Interviewer: The target is the immunity repressor from an unclassified Caudoviricetes virus.

Target sequence: MSEYTSAEFDEARRILREAADLIETRGWARFMFETSEGEHCTLGAIRQSADGSIYETRKSAAATSLVAKELRDRGFKGDAERDYSWVTDDEYRREAENFDLVTDWNDADERAAEEVVRLLREAGRG

Starting minibinder: MSVLRFRVLRRRDRDHAAIIARLISPDVVVLYDKDGNVEVQGASEDELEEIAREVRERLDVEDVEVERVR

Designer: All structures and binding outcomes here are computed by a model rather than measured.

Interviewer: What does D15H+I20L do to the binder?

Designer: It is predicted to bind far more weakly. In the starting design's first helix, D15 forms a salt bridge with target R47 and rests against F99, while I20 touches target W86. The mutant has no reliable pose, and neither substitution can be blamed alone.

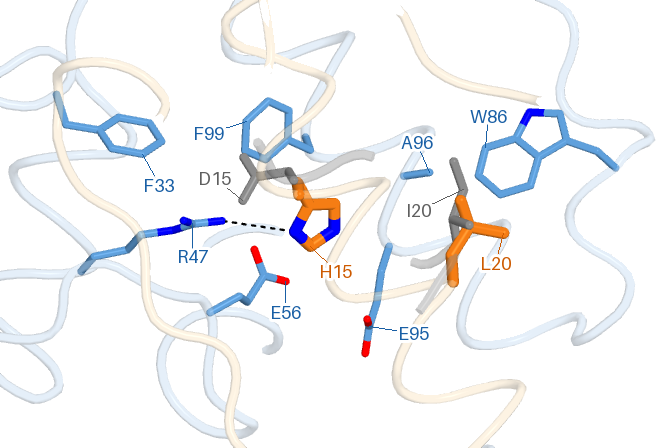
D15H+I20L near target R47, W86 and F99, with old side chains gray, new ones orange and target residues blue. Here and below, any dashes link polar atoms that lie close in one sampled model; only those that persist from model to model count as bonds in the text.

Interviewer: And R11N+Y32F?

Designer: Predicted binding is about unchanged. In the first helix, N11 gives up arginine's packing on target F31, M32 and F33 and its salt bridge to D107, but hydrogen-bonds to the F31 backbone. On the second strand, F32 loses tyrosine's hydrogen bond to target R47 but adds contact with F33. The starting design remains the current lead.

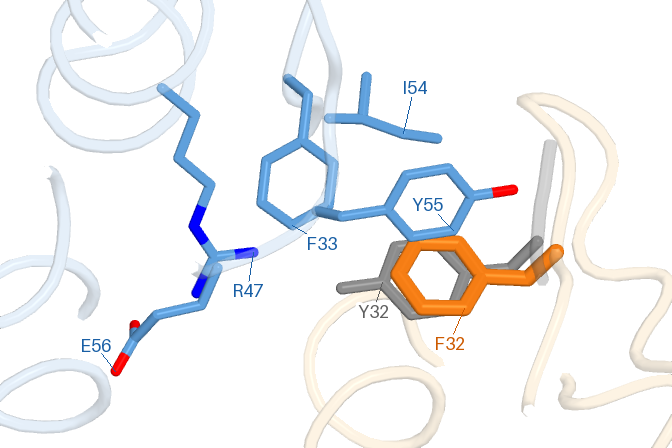
Y32F with target F33, R47, I54 and Y55.

Interviewer: How does D15Y fare?

Designer: It comes out far behind in the prediction, with no dependable placement. Tyrosine is bulky and uncharged, so it probably cannot replace aspartate opposite target R47.

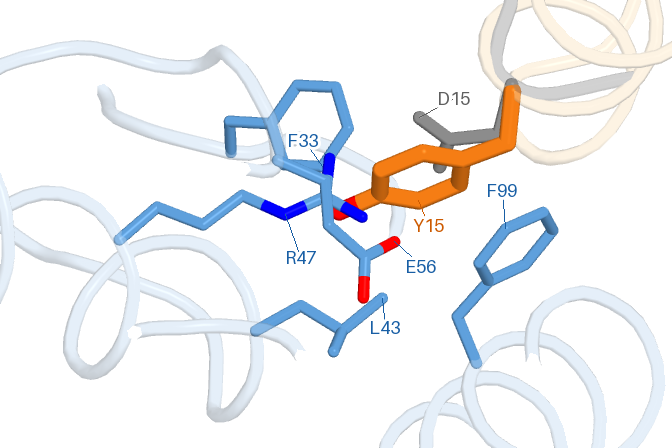
D15Y laid onto the earlier design's pose, near target R47 and F99.

Interviewer: What about R14D+L31I?

Designer: The prediction hardly moves. Binder R14, in the first helix, lies against target F33, and L31, on the second strand, against target Y55. Their replacements only graze those rings, suggesting that neither contact is essential.

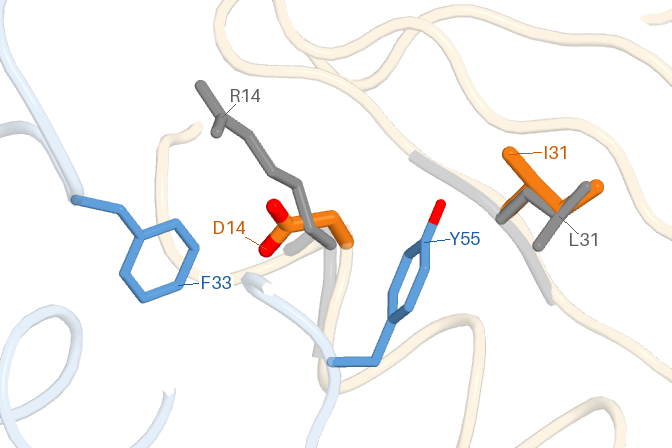
R14D+L31I with target F33 and Y55.

Interviewer: And R22I+D33I?

Designer: That pair is predicted to diminish binding sharply, leaving the pose uncertain. Binder R22, in the first helix, lies on target Y92 and pairs with E95, whereas D33 has no stable contact. Losing the arginine may be responsible, but the effects aren't separated.

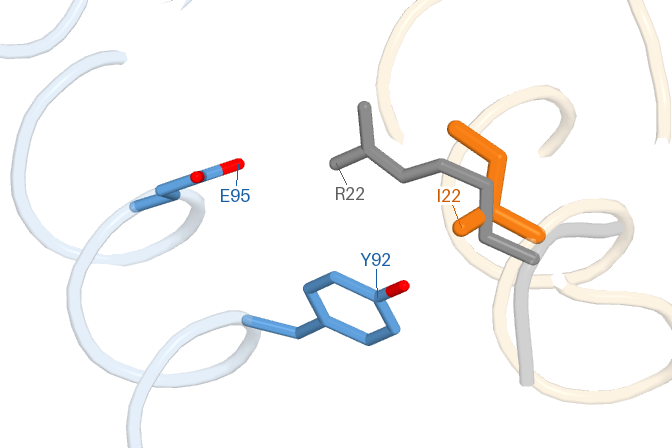
R22I laid onto the earlier design's pose, beside target Y92 and E95.

Interviewer: What happens with L23K?

Designer: The mutant is predicted to bind much more weakly and has no convincing pose. Binder L23, also in the first helix, nestles against target V87 and Y92, a hydrophobic patch that probably tolerates a charge poorly.

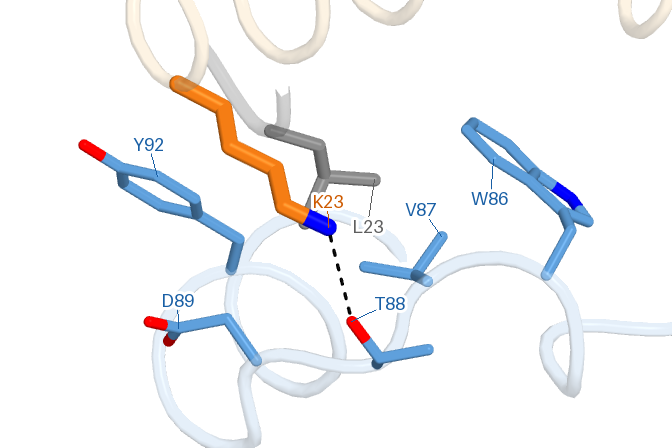
L23K with target W86, V87, D89 and Y92.

Interviewer: How about Y32M+V40I?

Designer: It comes out level in the prediction, so the current lead stays. Methionine keeps the packing on target I54 and Y55 but drops the hydrogen bond to R47. Binder position 40, on the third strand, makes no lasting contact either way.

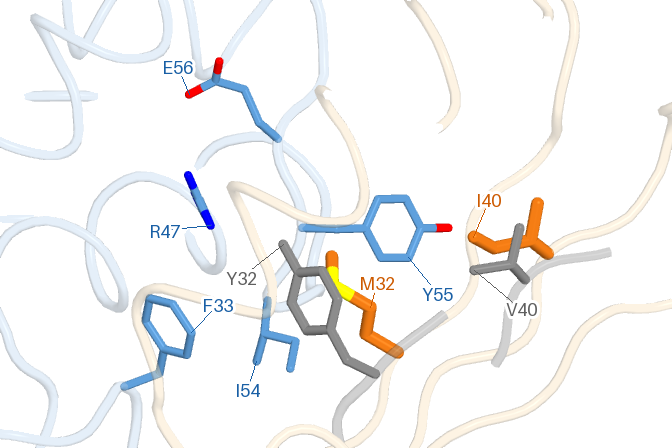
Y32M+V40I, with target R47, I54 and Y55 drawn.

Interviewer: And L9K+L31V?

Designer: This mutant is predicted to bind more tightly and becomes the current lead. Binder loop position 9 has no steady contact before or after, and the smaller V31 only brushes target Y55. Binder R12 gains contact with target D100, but the contacts don't really explain the gain.

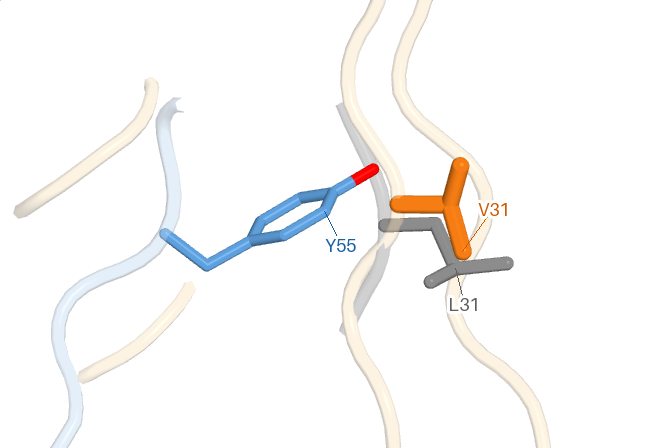
L31V beside target Y55.

Interviewer: What does D15N do?

Designer: It is predicted to diminish binding, and is dropped. Asparagine is about aspartate's size and still touches target F99, but the salt bridge to R47 becomes a neutral hydrogen bond. That suggests the charge itself matters.

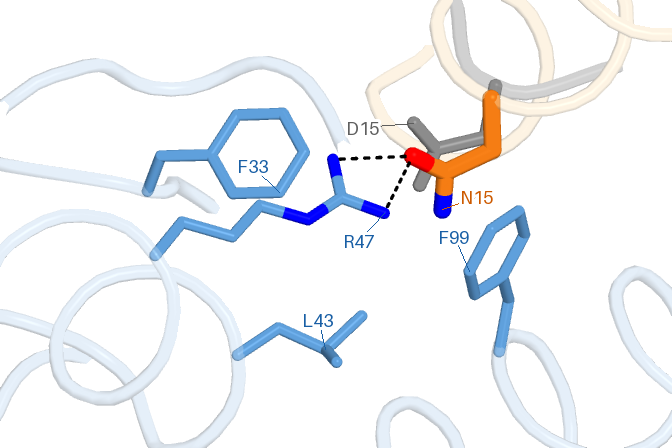
D15N with target F33, L43, R47 and F99.

Interviewer: And R11Y+R58H?

Designer: The pair comes out ahead in the prediction and is carried forward. Y11 keeps arginine's packing on target F31, M32, F33 and C41, adds packing on T103 and D107, and hydrogen-bonds to D107 in place of the salt bridge. H58, in the second helix, touches target W86 as arginine did. The ring's broader packing may help, though credit can't be divided.

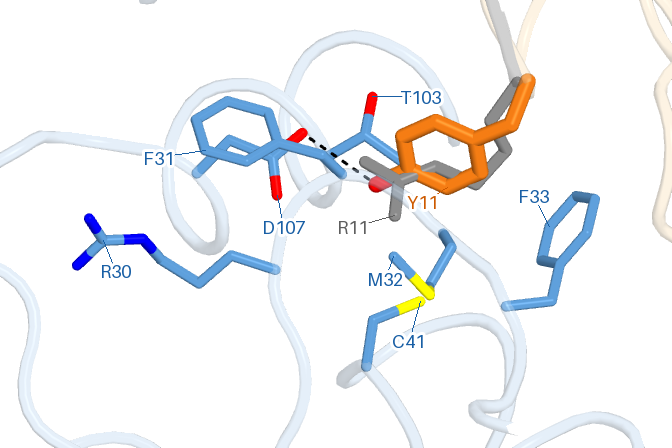
R11Y among target F31, M32, F33, C41, T103 and D107.

Interviewer: What about Y32M alone?

Designer: Here it is predicted to boost binding, giving a new current lead. The binder's methionine trades packing on target I54 and Y55 for F33, keeping a backbone hydrogen bond to Y55. Binder R14 shifts from target F33 to Y55, near the like-charged R47. Since Y32M+V40I made no difference earlier, the benefit may depend on the other residues present.

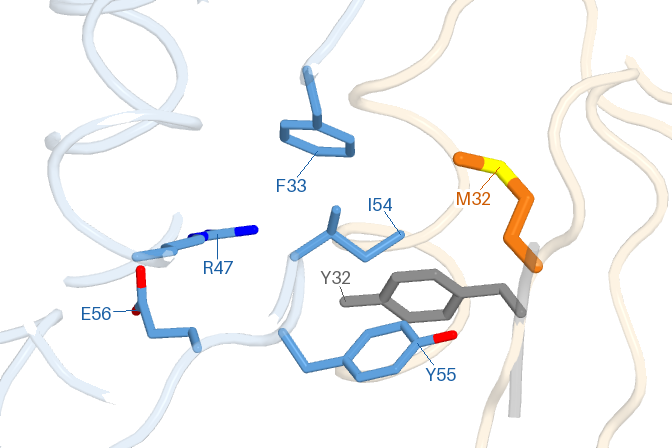
Y32M with target F33, I54 and Y55.

Interviewer: How does D15N+L23M compare?

Designer: It falls far behind in the prediction. Binder M23 reaches target W86 and V87 as well as Y92, but N15 loses the salt bridge to R47, and binder Y11 loses target C41 and T103. The wider packing at 23 doesn't rescue the pair.

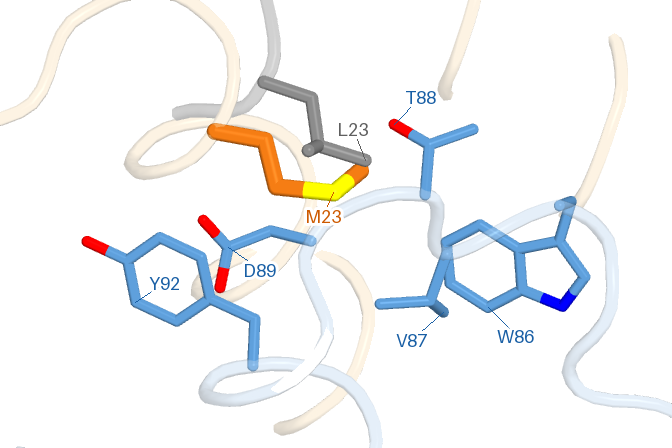
L23M with target W86, V87 and Y92.

Interviewer: And S2L+D15N?

Designer: Much weaker binding is predicted. Position 2, on the binder's first strand, has no regular contact in either form, so suspicion falls on N15, which again offers target R47 only a hydrogen bond.

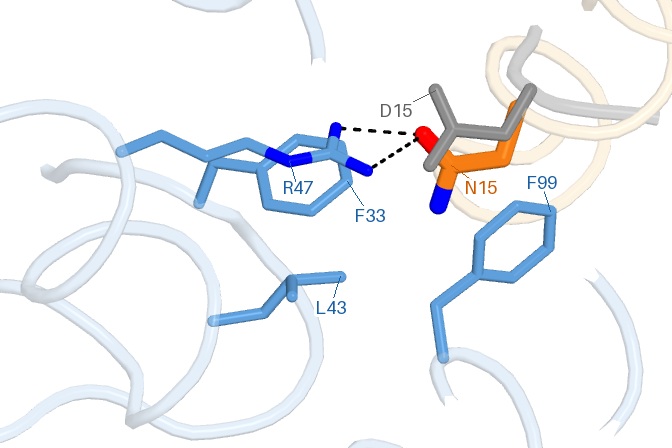
D15N near target R47 and F99.

Interviewer: What about D15N+K34P?

Designer: This is predicted to diminish binding greatly. Proline removes a faint contact between a binder loop and target S36, and could stiffen that loop. The lost salt bridge to target R47 is again the likelier cause.

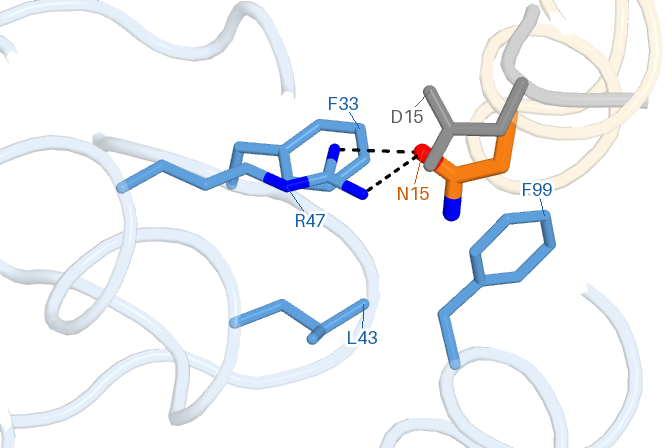
D15N alongside target L43, R47 and F99.

Interviewer: And R14M+D15N?

Designer: Predicted binding stays about the same, and the current lead is kept. N15 still lacks the salt bridge, but M14 removes a positive charge near target R47 and settles on F33 instead of Y55. Less repulsion may offset the lost attraction.

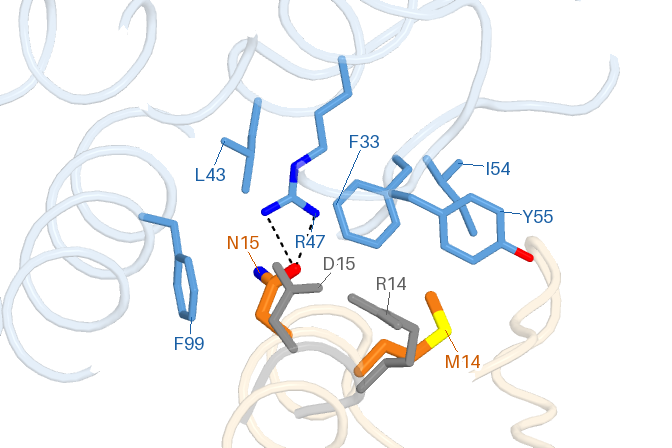
R14M+D15N with target F33, R47, Y55 and F99.

Interviewer: What does H16R+V31I give?

Designer: It is predicted to bind far more weakly. Binder H16, in the first helix, touches target F99 and hydrogen-bonds to D100. Arginine makes a salt bridge to D100 but brings its charge near target R82, which may cost more than it gains. I31 only skims target Y55, and its share is unknown.

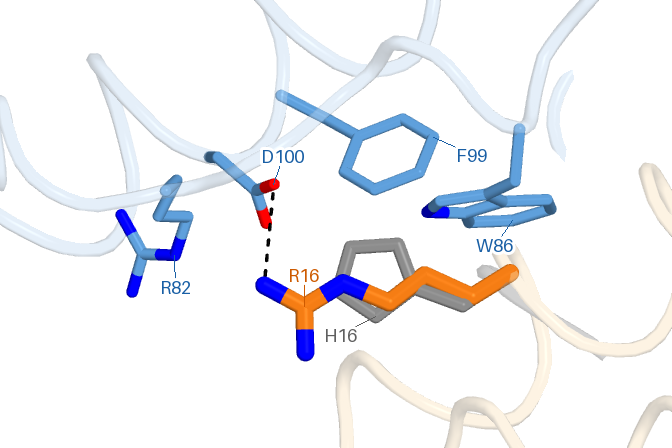
H16R with target R82, F99 and D100.

Interviewer: And D15N alone, on the current lead?

Designer: It comes out far behind in the prediction. The salt bridge to target R47 again becomes a hydrogen bond, and binder Y11 loses target C41. This substitution could account for the large drops in the earlier D15N pairs, and the comparison shows R14M compensating for it.

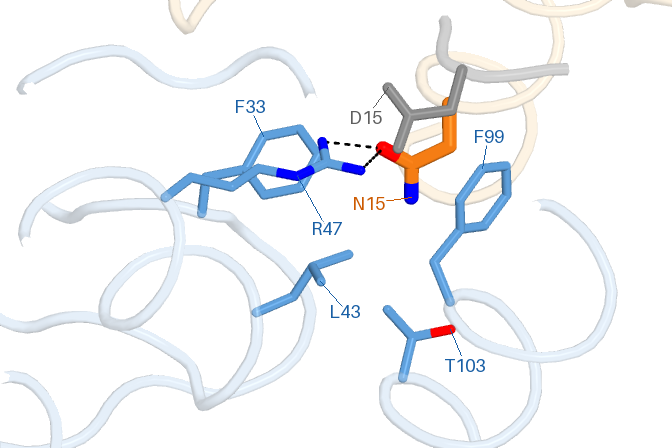
D15N with target F33, R47, F99 and T103.

Interviewer: How about D15Y+R22Y?

Designer: The mutant is predicted to bind much more weakly, with no trustworthy pose. It replaces both the aspartate paired with target R47 and the arginine lying on target Y92. D15Y alone was damaging earlier, so this says little about R22Y.

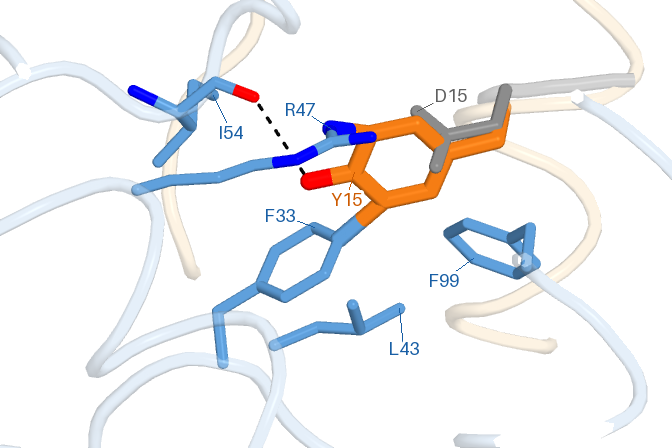
D15Y near target F33, R47 and F99.

Interviewer: Which design is best overall?

Designer: The one carrying L9K+R11Y+L31V+Y32M+R58H, which is predicted to bind far more tightly than the starting design, in a confidently modelled complex.

Final sequence: MSVLRFRVKRYRDRDHAAIIARLISPDVVVVMDKDGNVEVQGASEDELEEIAREVREHLDVEDVEVERVR

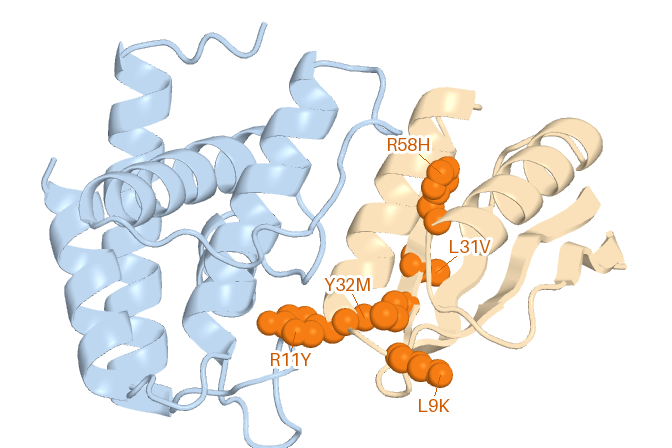
The final complex, with the target pale blue, the binder pale orange and side chains that differ from the start as orange spheres.

Interviewer: What does this target want from a binder?

Designer: The predictions favor an interface carried by the binder's first helix, with aspartate at 15 facing target R47. Histidine at 16 meets target F99 and D100, and arginine at 12 pairs with D100 and D104, though 12 is never varied. Hydrophobic I19, I20 and L23, along with R22, cover the target patch around W86, V87 and Y92.

The best design also has tyrosine at 11 against target F31, F33 and D107, and histidine at 58 on W86, though these arrive together. Binder positions 14, 31 and 32 are more forgiving, with methionine favored at 32 in the final setting.

The predictions argue against tyrosine at 15, asparagine there while R14 remains, and lysine at 23. Less certainly, they disfavor removing R22 or placing arginine at 16, close to the target's R82.